# Fitting a nanobody to a DUF3892 domain

A lone tryptophan sits on a strand of the DUF3892 domain-containing protein from Algoriphagus, amid a mix of aromatic, polar and charged side chains. This surface is the target for the nanobody variants below. All structures and outcomes here are predicted by computation, and none has been measured in an experiment.

Target sequence: MKRLRILCSKKLPKGTFEGDITHIGGVNGTGEKWNISVREAVEGINSGVFEFFVVEQFEEINVKVTGDIEKSLTALGQGYLHNLLLDLPDCP

Starting nanobody: QLQLVESGGGLVQAGGSMRLSCAASGSGTITWSGWHRQAPGKQRELVAAIDDDGTSYDDSVKGRFTISRDNTKNTVYLQMNSLKVEDTAVYYCARAVDFSPTKLYWGQGTQVTVSS

Numbering is sequential along each chain and follows no antibody scheme. Each substitution is made in the best nanobody so far, the incumbent, and judged against it.

## F to S at position 99

The starting nanobody has no reliable pose, so the contacts of its F99, in the CDR3 loop, are unknown. Does a small polar serine do better than the ring?

The variant is inferior by the score. It also lacks a dependable pose, leaving no contacts to explain the drop.

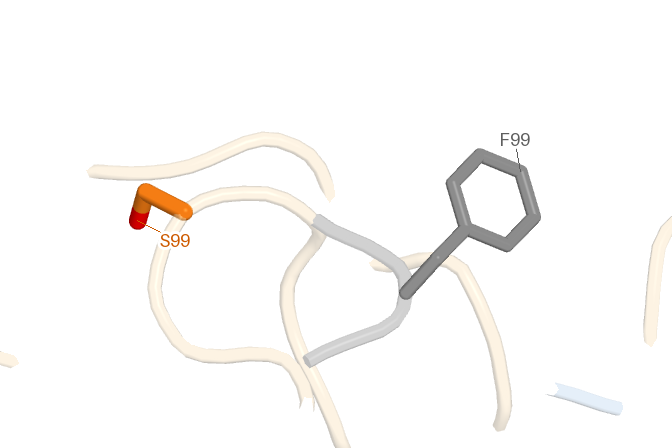
F to S at position 99, with the old side chain gray and the new one orange; target residues, blue in other close-ups, are too distant to be drawn. These views use one predicted model apiece and draw its polar contacts as dashes; the discussion ignores those that don't recur across predictions.

## D to H at position 98

The neighboring D98 has no known partner either. What happens when histidine replaces its negative charge?

Computed binding goes down. The placement remains uncertain, and so does the cause.

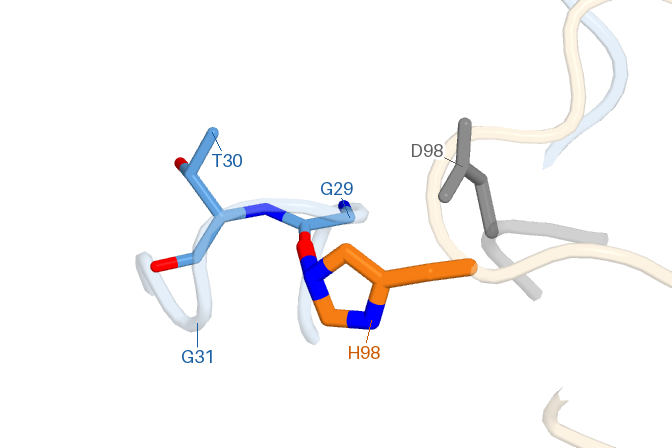
D to H at position 98, with target G29, T30 and G31.

## K to T at position 103

Further along CDR3, K103 likewise has no assignable contacts. Is a short, neutral threonine preferable?

This variant is predicted to bind more weakly, again without a trustworthy structure to interpret.

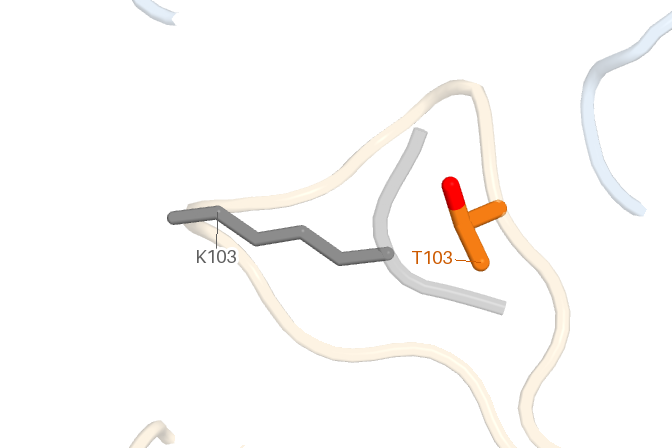
K to T at position 103, with no target residue near enough to draw.

## P to Y at position 101

P101 restricts the CDR3 backbone, though what it touches is unclear. How does a bulky tyrosine fare?

By the score it is inferior, and no convincing pose emerges to say why. The starting design remains the incumbent.

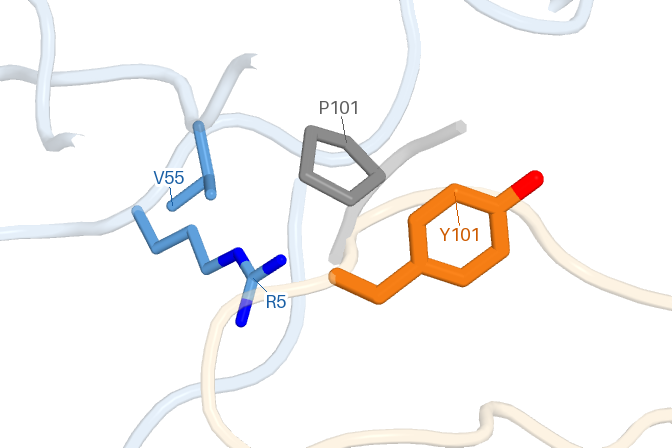
P to Y at position 101, with target R5 and V55.

## S to D at position 100

S100 is another CDR3 residue without established contacts. What does a negatively charged aspartate do here?

Computed binding goes up sharply, and the variant becomes the incumbent. It has a well-defined pose, in which D100 hydrogen-bonds to target N28 and rests against both N28 and the tryptophan, W34. These contacts probably anchor the loop, despite the like charge of target E32 nearby.

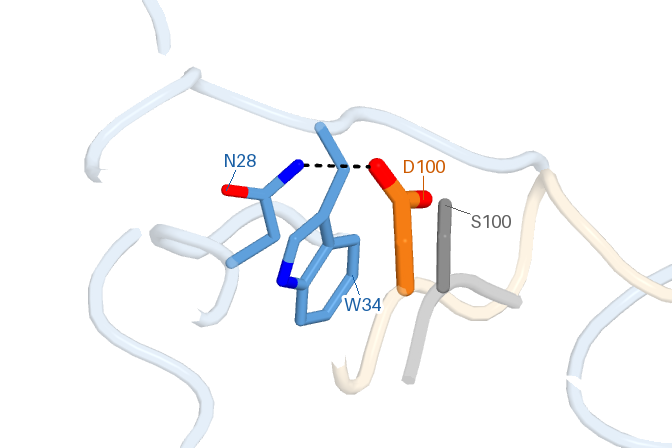
S to D at position 100, with target N28 and W34.

## D to Y at position 100

The binder's D100 touches target N28 and W34. Would tyrosine make a better neighbor for the tryptophan?

The variant is far inferior by the score and has no reliable pose. The ring may be too large for the space that aspartate occupies.

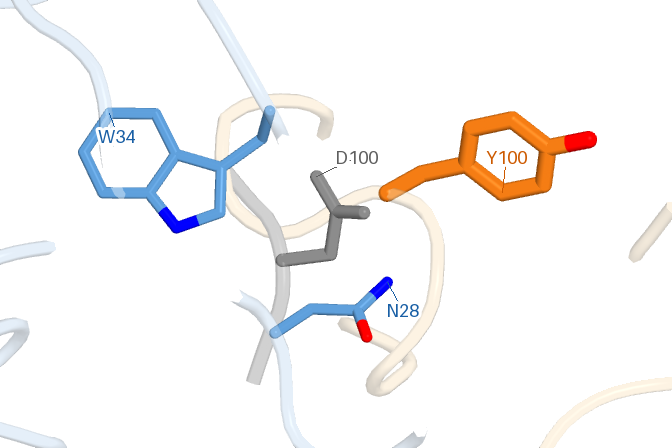
D to Y at position 100, with target N28 and W34.

## K to H at position 103

In the incumbent, K103 forms a salt bridge with target E32. Can histidine take over?

Predicted binding is much weaker, and the pose becomes uncertain. Shorter and mostly uncharged, histidine probably cannot sustain the bridge.

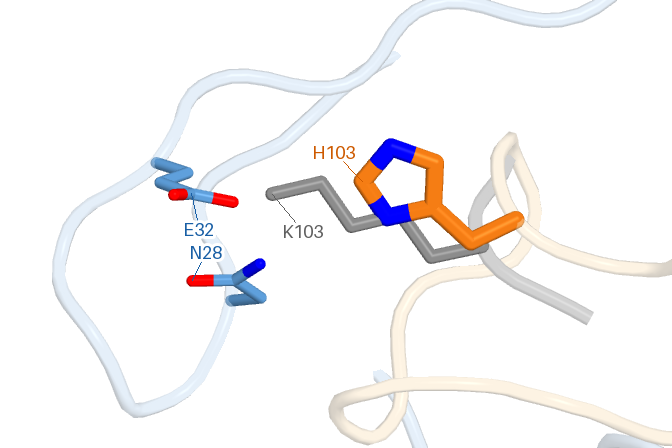
K to H at position 103, with target N28 and E32.

## D to M at position 100

While bonding to target N28, D100 sits close to the acidic target E32. Does a neutral, flexible methionine suit the spot?

Computed binding falls steeply, with no dependable placement left. Losing the short polar group plausibly costs more than relieving any repulsion gains.

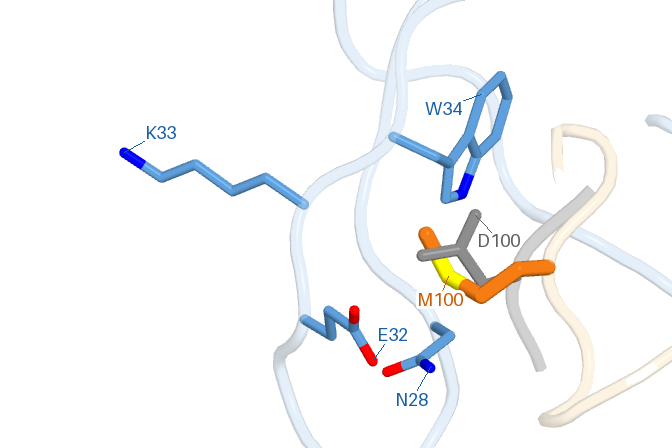
D to M at position 100, with target N28, E32, K33 and W34.

## F to D at position 99

The incumbent's F99 lies against target K2. What comes of trading its ring for an acid?

The variant is predicted to bind more tightly and is carried forward. D99 forms a salt bridge with K2, likely a better match for lysine's positive charge. Elsewhere, the binder's framework H36 gains a hydrogen bond to the backbone of target S47, and its A96 settles against target F50.

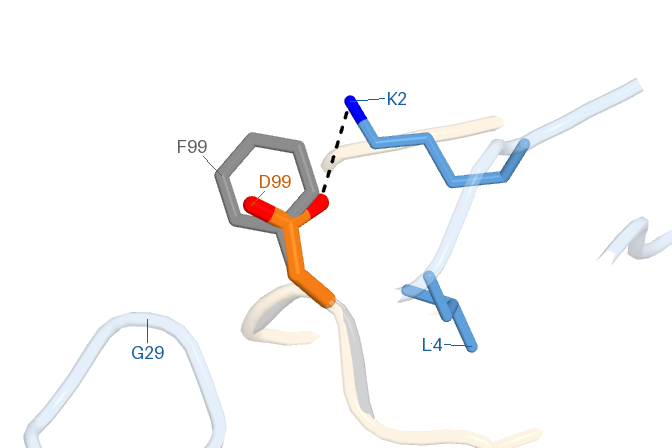
F to D at position 99, with target K2, L4 and G29.

## T to D at position 31

Over in CDR1, T31 only grazes target K2. How does a second aspartate near that lysine fare?

It is superior by the score, making this the new incumbent. D31 packs against K2 without forming a salt bridge, so closer contact and general charge attraction may account for the gain.

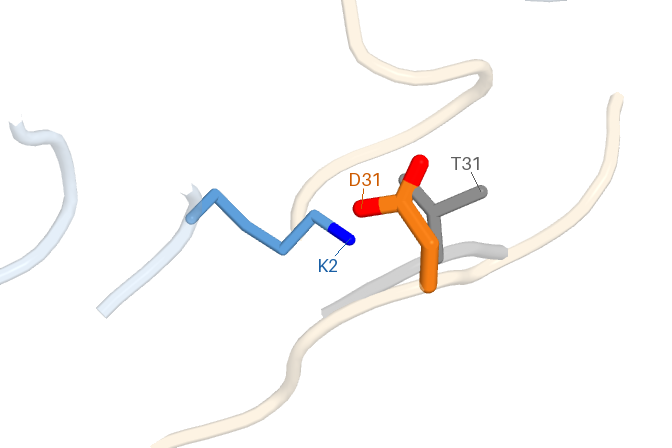
T to D at position 31, with target K2.

## K to A at position 103

K103 still pairs with target E32. What follows from trimming it to alanine?

Computed binding goes down. A103 makes no lasting contact with the target, and although the binder's D100 is no longer close to E32, that apparently does not repay the lost salt bridge.

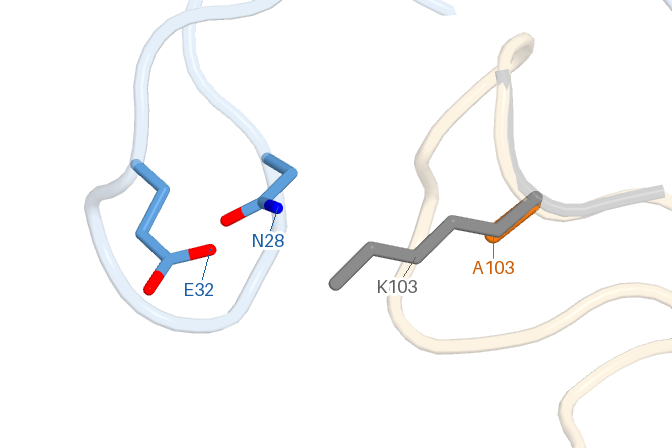
K to A at position 103, with target N28 and E32.

## D to K at position 100

D100 contacts target N28 and W34, with E32 close by. Could a positive lysine take advantage of that glutamate?

The variant is predicted to bind far more weakly and cannot be placed with confidence. A precise fit at N28 seems to matter more than complementing the nearby charge.

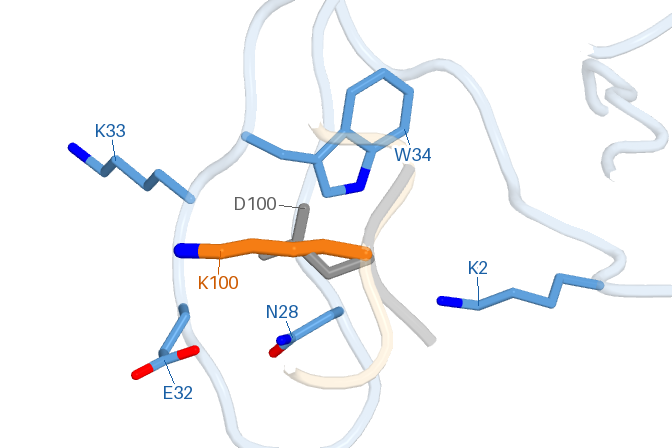
D to K at position 100, with target residues including N28, E32 and W34.

## D to Y at position 99

D99 makes a salt bridge with target K2. Does tyrosine's broader surface offer more?

The score rates it inferior. Y99 lies against target K2 and G29, but the bridge is gone, as is the contact between binder A96 and target F50. Packing appears to be only a partial replacement for charge pairing.

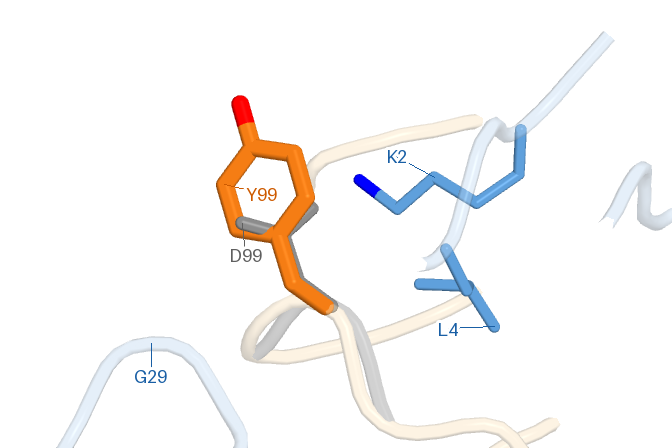
D to Y at position 99, with target K2, L4 and G29.

## L to F at position 104

L104, in CDR3, nestles against the hydrophobic target residues V49 and F50. Is a larger, aromatic side chain welcome there?

Computed binding drops a long way. F104 touches the same residues, while binder A96 loses contact with F50. The ring may disturb neighboring packing, though the contacts alone hardly explain so large a loss.

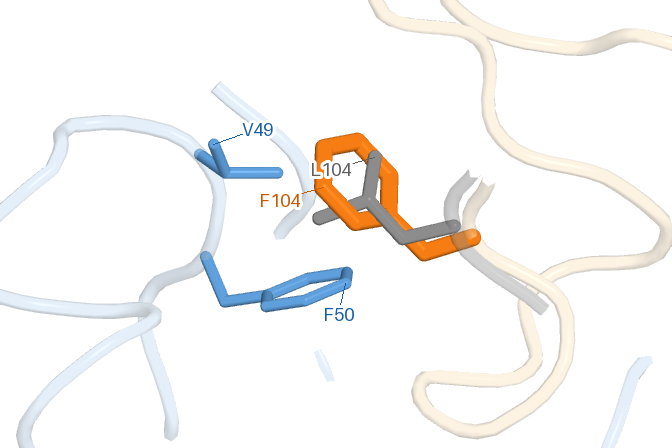
L to F at position 104, with target V49 and F50.

## D to A at position 99

What if D99, the salt-bridge partner of target K2, shrinks to alanine?

The result is far inferior by the score. A99 merely brushes target N28, and presumably suffers from having neither aspartate's charge nor a ring to lay against K2.

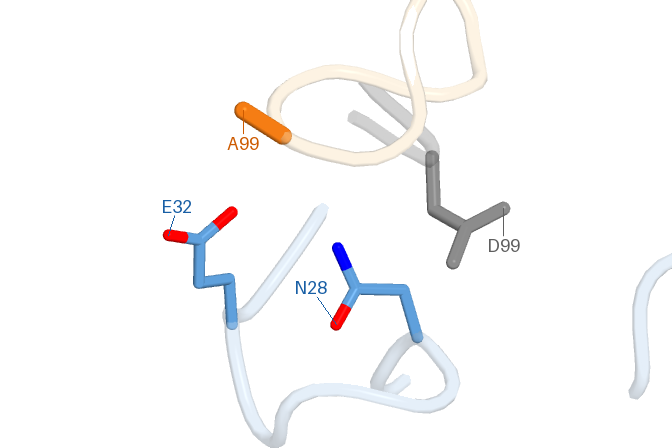
D to A at position 99, with target N28 and E32.

## L to K at position 104

Can lysine's long carbon chain stand in for L104 against target V49 and F50?

Much weaker binding is predicted. K104 keeps the contact with F50 but loses V49, and its charged tip is probably ill suited to this nonpolar patch.

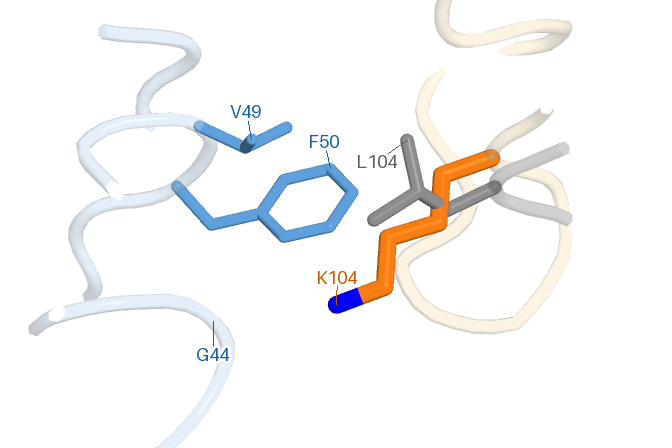
L to K at position 104, with target G44, V49 and F50.

## D to T at position 100

D100 hydrogen-bonds to target N28 and leans on W34. Does threonine, also small and polar, serve as well?

Computed binding goes down sharply, even though T100 keeps both interactions. Binder D98 gains a backbone hydrogen bond to N28 but loses its hold on target G29 and T30, and binder A96 leaves target F50. Aspartate may therefore help set the shape of the whole loop.

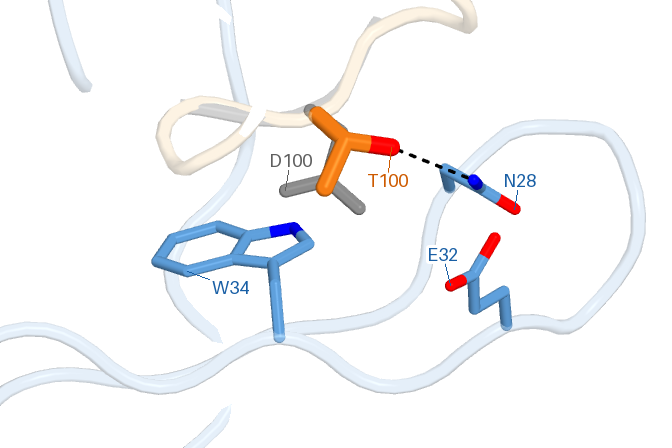
D to T at position 100, with target N28, E32 and W34.

## D to K at position 99

D99 faces target K2 across a salt bridge. What does reversing its charge do?

By the score the variant is far inferior, and it has no reliable pose. Repulsion between the lysines is the likely cause.

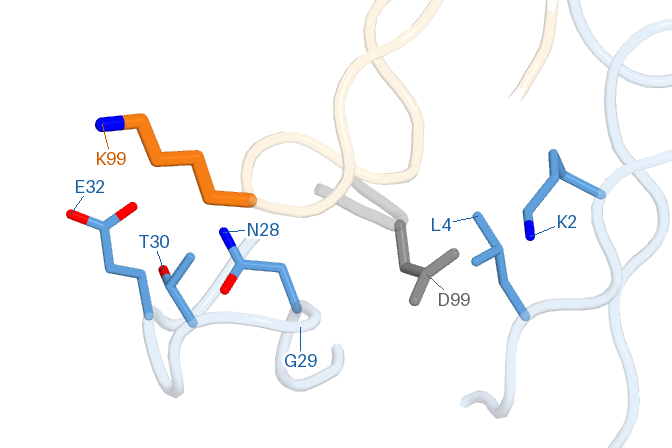
D to K at position 99, with target residues including K2, L4 and G29.

## The resulting design

The best design overall combines S to D at position 100, F to D at position 99 and T to D at position 31. It is predicted to bind far more tightly than the start, with a confidently modelled interface.

Final nanobody: QLQLVESGGGLVQAGGSMRLSCAASGSGTIDWSGWHRQAPGKQRELVAAIDDDGTSYDDSVKGRFTISRDNTKNTVYLQMNSLKVEDTAVYYCARAVDDDPTKLYWGQGTQVTVSS

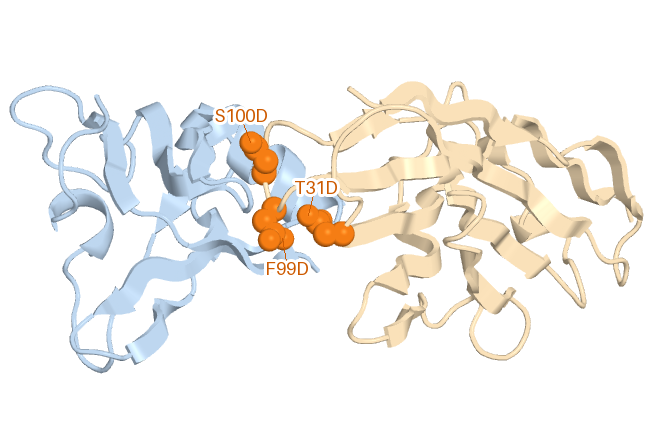
The whole final complex, with the target pale blue, the binder pale orange and the side chains that differ from the start as orange spheres.

## What this target wants

The predictions favor an interface led by CDR3, with aspartate at position 100 against target N28 and W34. Serine, threonine, methionine, tyrosine and lysine all fare far worse there. They also favor matched charges: aspartates at binder positions 99 and 31 beside target K2, and lysine at 103 opposite target E32.

Nonpolar contacts complete the modelled fit. Binder L104 covers target V49 and F50, while binder P101 sits among target L4, W34, I36, F50 and F52. The binder's D98 adds a backbone hydrogen bond to target G29, and its W32, never varied, touches target K2 and V49.

The predictions argue against removing or reversing the charge at 99 or 100, shortening the lysine at 103, or exchanging the leucine at 104 for phenylalanine or lysine.